# Editing a minibinder against a Kiloniella Rap1a domain protein

Target, a Rap1a immunity protein domain-containing protein from Kiloniella: MIKKFVIIVTFMLLGTSYSSAFPTQGDLIYDTCKSGKQVAERVYLKDELLTMPGNFLAAKKGIYCAGYIMAAEDDLREKGIICLPPHSSKASINAVIDYFEKHPELQKENARVAVDAAIKAKFPCP

Starting minibinder, 85 residues: MEVFSFREMFEDIKKHIDDKEDLELLIELVILAIFFLGDDDDDDDFDIIIEVKDKNGNEYVYRVRAKNSRAAFEELQSIRDEVLS

Structure prediction before any mutation:
């Protein structure tokens, strides 16, 4: 009998039951990037002091967005698909946000579809 | 105004903020600002002004120089790991 497996699988699913685990969908990246941008702009450009926990969650979302985009850039650079000059993370993140707004249908696709397209448009090789 | 590294800033601010969750939030907000507001398109360093207000209303202001967003992120992640260990 596999009763032991049923208990272990249930525990593992509960421990990994984040809805964004597989596959990373475009709307998750768009939403996390927008959330991070809004908090950063409120905190540092509008001089608003924001309190936990809403700021904590939004900051973690924004850092996830930045990390996802940096990993995509590193992958595309390693494959020789893009040519990276010195550039700001702000520029890359805004390019991704703008691309999702221009192509909202991509929010239903694997996130790399829009992210890769935005980065390739921003950093083409000659 | 005196220019700090992130490590120097956090070693100083830890004298005033000892709650791990508050320190983690501060680190996360600084990382967020670097990625979303940092203007490091050139090879030059950039400075960040960080204002921290504690629960008693005391204000601490730091001018921190960062080489670029990725280097700053790596340093801040290291600091975060130390705080959470």
């Amino acid at each position: 009998m596999i009763k032991k497996f049923v208990i272990i699988v249930t525990f593992m699913l509960l421990g990994t039951s984040y809805s964004s685990a597989f596959p990373t969908q475009g709307d998750l990246i768009y939403d996390t990037c927008k959330s991070g941008k809004q908090v950063a702009e409120r905190v540092y450009l509008k001089d608003e002091l924001l309190t936990m926990p809403g700021n904590f969650l939004a900051a973690k979302k924004g850092i996830y967005c930045a990390g996802y985009i940096m990993a995509a850039e590193d992958d595309l650079r390693e494959k020789g698909i893009i040519c990276l000059p010195p550039h700001s993370s702000k520029a890359s993140i805004n390019a991704v946000i703008d691309y999702f707004e221009k192509h909202p249908e991509l929010q239903k696709e694997n996130a790399r579809v829009a992210v890769d397209a935005a980065i390739k448009a921003k950093f083409p090789c000659p | 105004m005196e220019v700090f590294s992130f490590r120097e800033m956090f070693e100083d601010i830890k004298k005033h903020i000892d709650d791990k969750e508050d320190l983690e939030l501060l680190i996360e907000l600084v990382i967020l600002a670097i990625f979303f507001l940092g203007d490091d398109d050139d090879d030059d360093d950039f400075d960040i002004i960080i204002e921290v207000k504690d629960k008693n209303g005391n204000e601490y202001v730091y001018r921190v120089r960062a080489k670029n967003s990725r280097a700053a992120f790596e340093e801040l992640q290291s600091i975060r790991d130390e705080v959470l260990s």

The site is largely helical. The binder's helix 2 lays Leu32 and Phe36 over the target's small Gly36, Ala40 and Gly62, while its Glu24 and Glu28 pair with target Lys60. From helix 3, binder Arg70 and Phe73 reach target Met70.

All structures and outcomes here are computed, not measured. Each round edits the baseline, the best design so far, and is compared with it.

## Helix 2 and the target helices

Round 1 makes L29P and L32V, which together reduce predicted binding. In the baseline, binder Leu29 grazes target Tyr44 and Ala59, and binder Leu32 covers the target around Val39 and Gly62. The variant cannot be placed reliably. Proline lacks a backbone NH and may disrupt helix 2, though its effect is not separated from the valine's. Neither edit is kept.

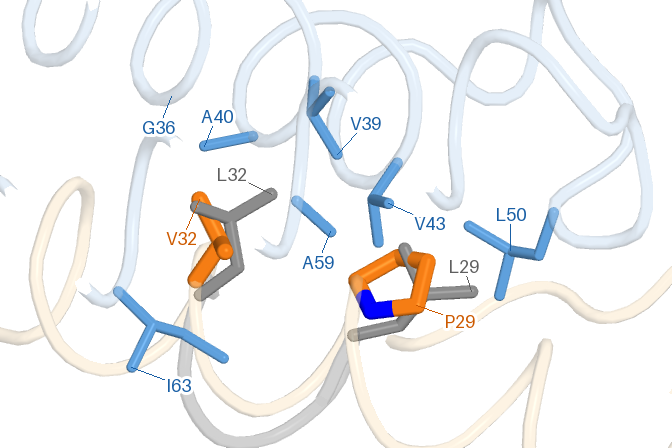
L32V and L29P near target Val39, Leu50 and Ala59, with old side chains gray, new ones orange and target residues blue. These views use one predicted model apiece and draw its polar contacts as dashes; a bond that most other predictions lack is treated as absent in the text.

Round 2, I31T with D43E: modelled binding holds about steady. Binder Thr31 rests on target Ile63 as isoleucine does, and the longer Glu43 in the binder's loop makes fuller contact with target Pro86. The binder shifts without clear benefit, so the baseline stands.

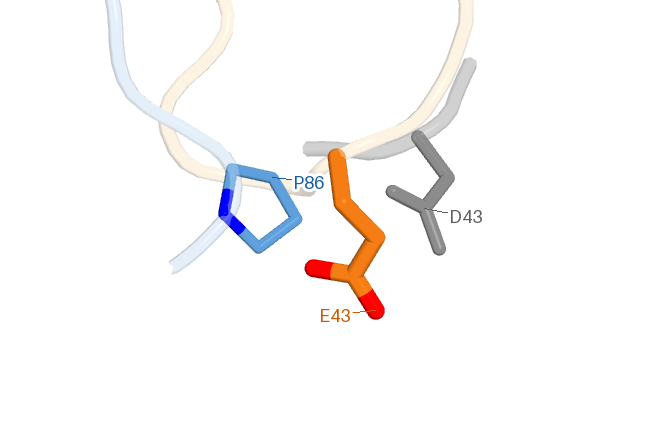
D43E beside target Pro86.

In round 3, L25T and F36W appear to leave the modelled binder worse at binding. Baseline Leu25 lies against target Met52 and Phe56, and binder Phe36 against target Gly36, Gly62 and Ile93. No dependable arrangement emerges for the variant. Threonine offers less nonpolar surface and tryptophan may be too bulky, so either could be responsible. Both are dropped.

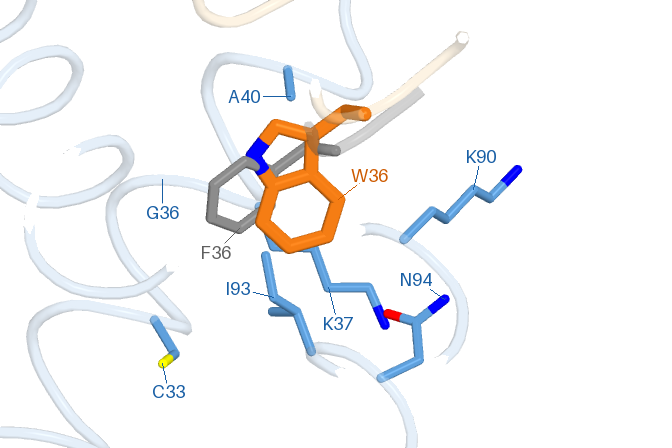
F36W among target Gly36, Lys37, Ala40 and Ile93.

Round 4's variant, carrying I31M, F46E and E51K, is predicted to bind better than the baseline. Binder Met31 keeps the contact with target Ile63, while binder positions 46 and 51 make no lasting target contact before or after. As the binder shifts, its Leu29, Phe35 and Phe36 gain target Leu50, Ile93 and Cys65, respectively. Its Leu32 leaves target Gly36 and Ala40, and its Phe35 loses a backbone hydrogen bond with target Lys90. Flexible methionine may permit this reseating, but no edit is isolated. All three carry forward.

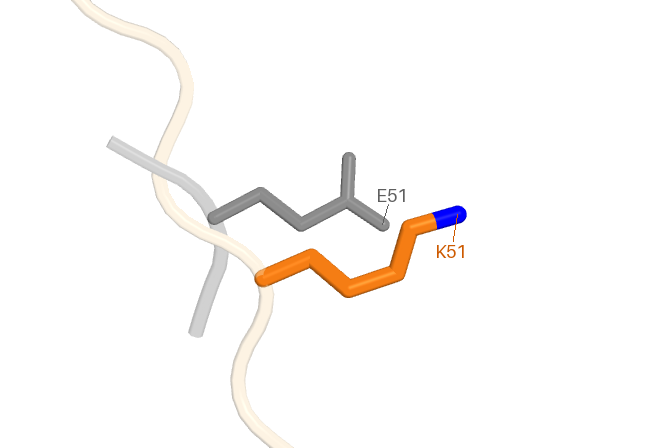
E51K, with no target residue near enough to draw.

## The surface around target Gly36 and Gly62

The prediction for round 5's E28Q, L32I and R70Q is that binding is sharply down. Baseline Glu28 and Arg70 form salt bridges with target Lys60 and Asp74, respectively, and binder Leu32 sits against target Val39, Ala59, Gly62 and Ile63. The variant has no trustworthy placement. Neutral glutamines cannot preserve the charge pairs, a plausible cause, though isoleucine's shape may also matter. The baseline stays.

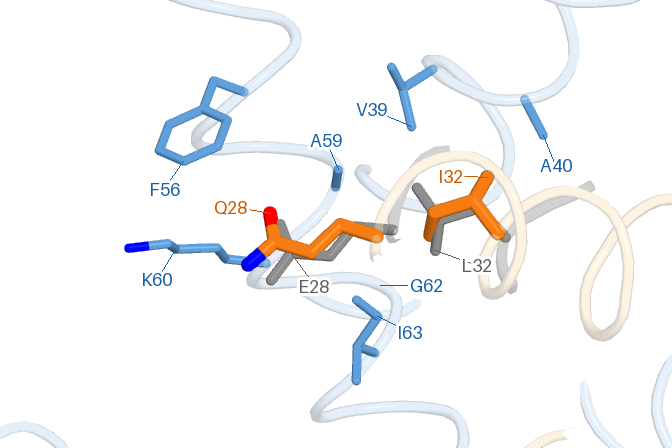
L32I and E28Q near target Val39, Lys60 and Ile63.

Introduced in round 6, F36L and K53Y are a large setback for predicted binding. Binder Phe36 fills a target hollow lined by Cys33, Gly36, Lys37, Ala40, Gly62, Cys65 and Ile93, and binder Lys53 touches target Leu49. The new contacts are uncertain. Leucine may fill the hollow less well than a flat ring, but the tyrosine could contribute too. Neither is retained.

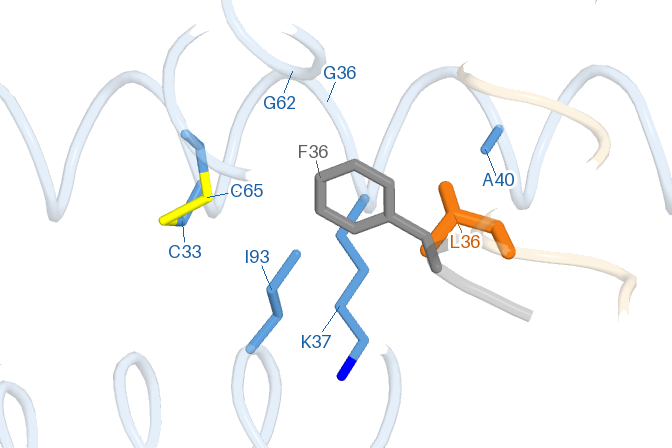
F36L among target Cys33, Gly36, Cys65 and Ile93.

## The ridge from target Ala40 to Tyr44

Round 7 makes V30T and L37N, which boost predicted binding. Binder position 30 loses its faint contact with target Tyr44. Where binder Leu37 leans on target Ala40 and Tyr44, Asn37 hydrogen-bonds to the Ala40 backbone, and binder Phe35 gains a backbone hydrogen bond to target Ser89. An amide may suit this edge by satisfying an accessible backbone group, though the edits share the result. Both enter the baseline.

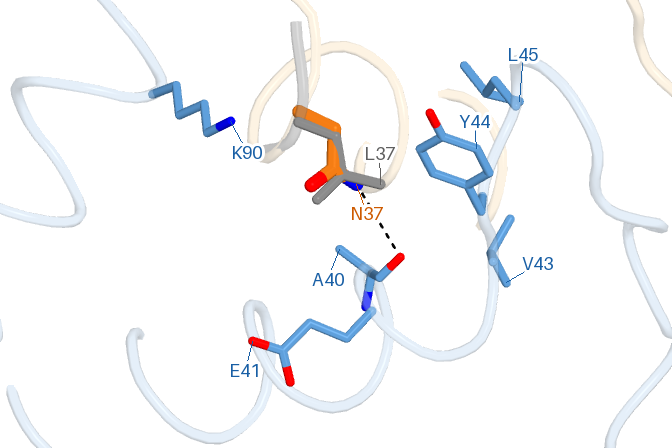
L37N beside target Ala40, Val43 and Tyr44.

Round 8, L32H with I48H: computed binding deteriorates. Binder His32 hydrogen-bonds to the target's Tyr44 and Gly36 backbone, but gives up leucine's contacts with target Gly62 and Ile63. Binder position 48 loses target Leu45, and the bond from binder Asn37 to target Ala40 disappears. The new polar contacts apparently fail to repay what is displaced. Both edits are discarded.

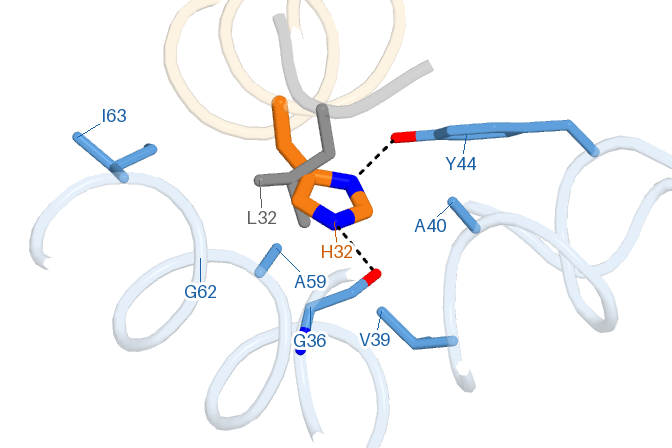
L32H near target Gly36, Tyr44 and Ala59.

In round 9, A33F and S69T appear to leave the modelled binder poorer at holding the target. Binder Ala33 touches target Val43, whereas Phe33 reaches target Tyr44 and Leu49. Binder Thr69 loses serine's hydrogen bond to target Ser89, and binder Asn68 leaves target His87. Added bulk at either position may disturb the fit. The baseline is unchanged.

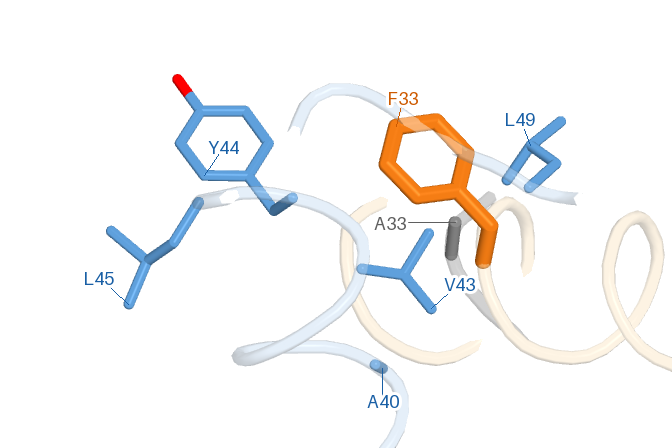
A33F near target Val43, Tyr44 and Leu49.

Round 10's variant, with A33D and N68H, is expected to bind about as well as the baseline. Binder Asp33 still touches target Val43, suggesting that this spot tolerates a short charged side chain. Binder His68 keeps asparagine's contact with target His87 and adds a hydrogen bond to its backbone, without net gain. Neither edit carries forward.

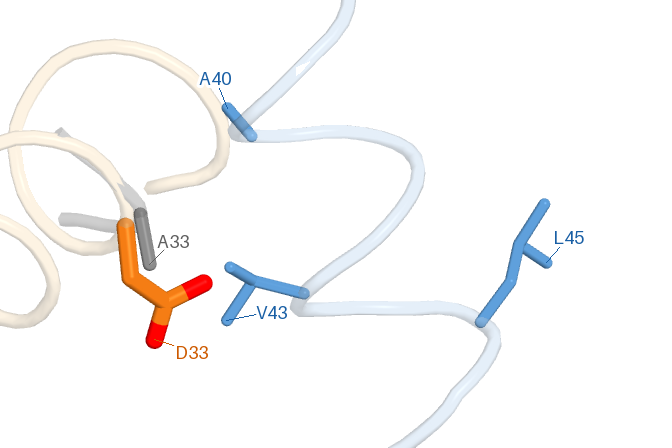
A33D beside target Ala40, Val43 and Leu45.

## The face between target Phe56 and Met70

The prediction for round 11's L25D and R70L is that binding is far down. Baseline Leu25 lies on target Phe56, while binder Arg70 touches target Met70 and pairs with target Asp74. The variant finds no convincing position. Setting a carboxylate against a nonpolar ring and removing a salt bridge could both be costly. The edits are dropped.

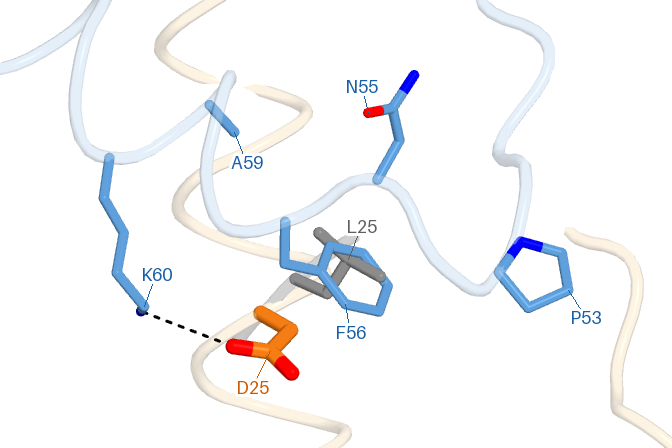
L25D near target Asn55, Phe56 and Lys60.

Introduced in round 12, F36I and F73I are a major setback for modelled binding. Baseline Phe36 occupies the target hollow, and binder Phe73 spans target Ile63, Ala66 and Met70. The edited complex is too uncertain to read. Isoleucine is also hydrophobic, so size or shape probably matters at one or both positions. The phenylalanines stay.

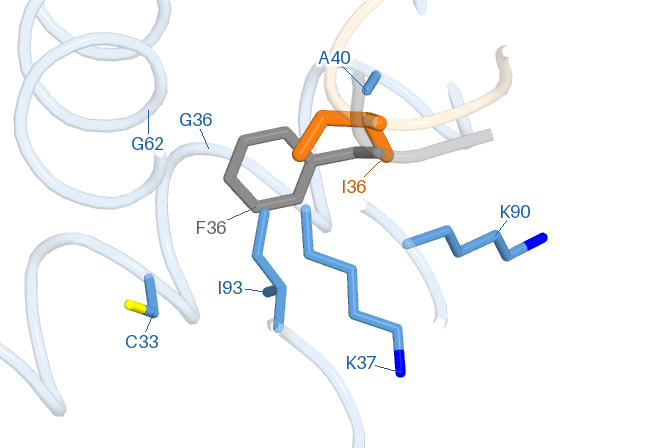
F36I among target Gly36, Ala40, Gly62 and Ile93.

Round 13 makes L26A and L32V, which raise predicted binding. Binder Ala26 gives up leucine's contact with target Leu50. Binder Val32 keeps target Ala59 and Gly62, trading Val39 and Ile63 for Gly36, and binder Phe36 regains target Cys33. Smaller side chains may let the helix settle more snugly. Valine's presence here also suggests that proline is the likelier problem in round 1, although the baselines differ. Both edits are adopted.

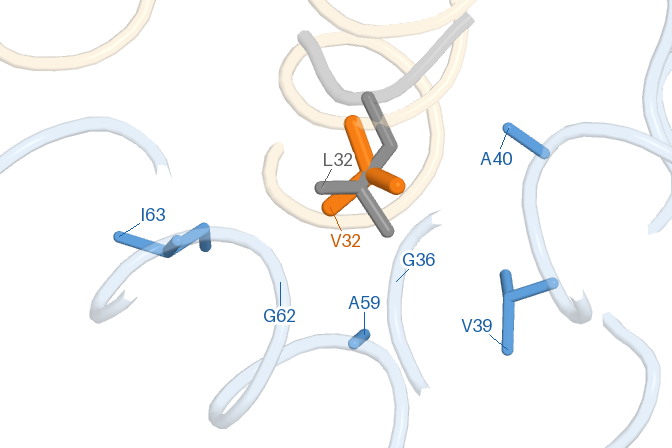
L32V near target Gly36, Ala59 and Gly62.

## The target loops at Leu50 and Ser88

Round 14, E46D with K53M: computed binding holds roughly level. Binder position 46 still has no stable target contact, and binder Met53 only brushes target Leu50, as lysine does. Such marginal contact is consistent with little effect. The baseline stands.

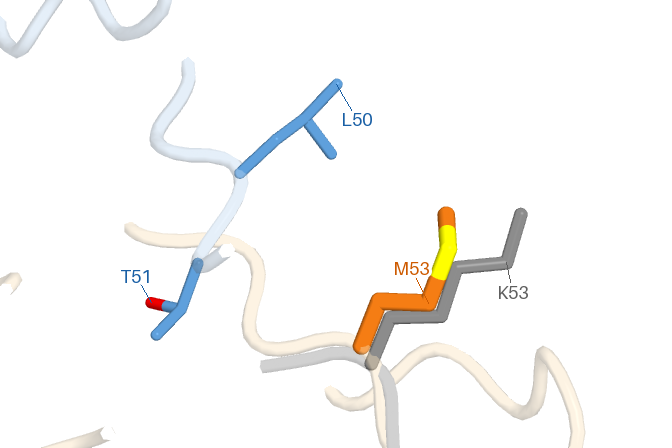
K53M beside target Leu50 and Thr51.

In round 15, L29I, F35N and S69Q appear to leave the modelled binder much worse at binding. Binder Phe35 covers target Ala66, Met70, Ser89 and Ile93; Asn35 retains only Ala66, with a backbone hydrogen bond to target Lys90. Binder position 29 moves from target Ala59 to Val43, Leu49 and Leu50, and binder Gln69 still hydrogen-bonds to target Ser89. Lost aromatic packing is a plausible cause, though not isolated, and a new salt bridge from binder Lys53 to target Glu48 does not rescue the design. No edit is kept.

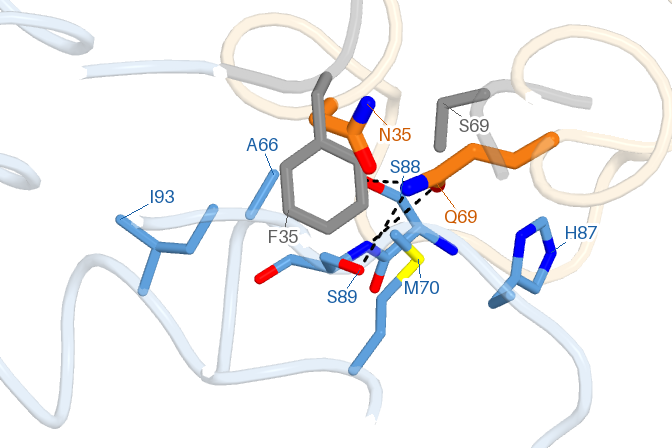
F35N and S69Q near target Ala66, Met70, Ser89 and Ile93.

Round 16's variant, with D40N and S69G, is predicted to bind better than the baseline. Binder Asn40 loses aspartate's contact with target His87, and binder Gly69 merely skims target Ser89 where serine forms a hydrogen bond. Elsewhere, binder Leu25 gains target Asn55, while binder Arg80 approaches the like-charged target Lys60. These contacts do not explain the gain. Both edits are kept.

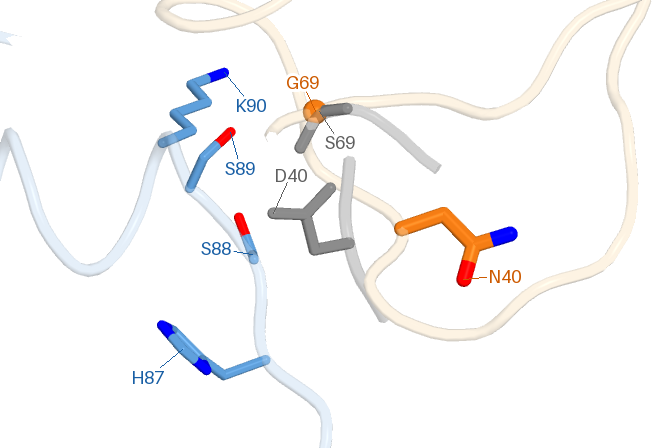
D40N and S69G near target His87, Ser88, Ser89 and Lys90.

## The whole interface

The best design comes from round 16 and carries L26A, V30T, I31M, L32V, L37N, D40N, F46E, E51K and S69G. It is predicted to bind far better than the start, with a confidently modelled interface.

Its sequence: MEVFSFREMFEDIKKHIDDKEDLELAIELTMVAIFFNGDNDDDDDEDIIIKVKDKNGNEYVYRVRAKNGRAAFEELQSIRDEVLS

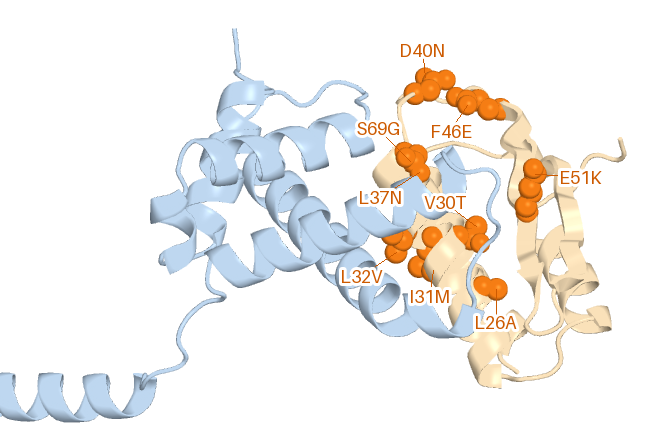
The whole final complex, with the target pale blue, the binder pale orange and side chains that differ from the start as orange spheres.

The predictions favor an aromatic center on the binder: Phe36 in the hollow by target Gly36 and Gly62, with Phe35 and Phe73 over target Ala66 and Met70. Around it they favor nonpolar binder residues, with compact Val32 by target Gly62, Met31 on target Ile63, Leu29 by target Ala59 and Leu25 on target Phe56. At the edges they favor binder Asn37 bonding to the target's Ala40 backbone, binder Glu24 and Glu28 facing target Lys60, binder Arg70 facing target Asp74, and small residues at binder positions 33 and 69.

They disfavor designs that replace the central phenylalanines, remove the salt bridges, put proline in helix 2, or make binder position 25 or 32 polar. An added hydrogen bond does not by itself ensure a predicted gain. Since every round combines edits, these preferences for individual positions remain inferences.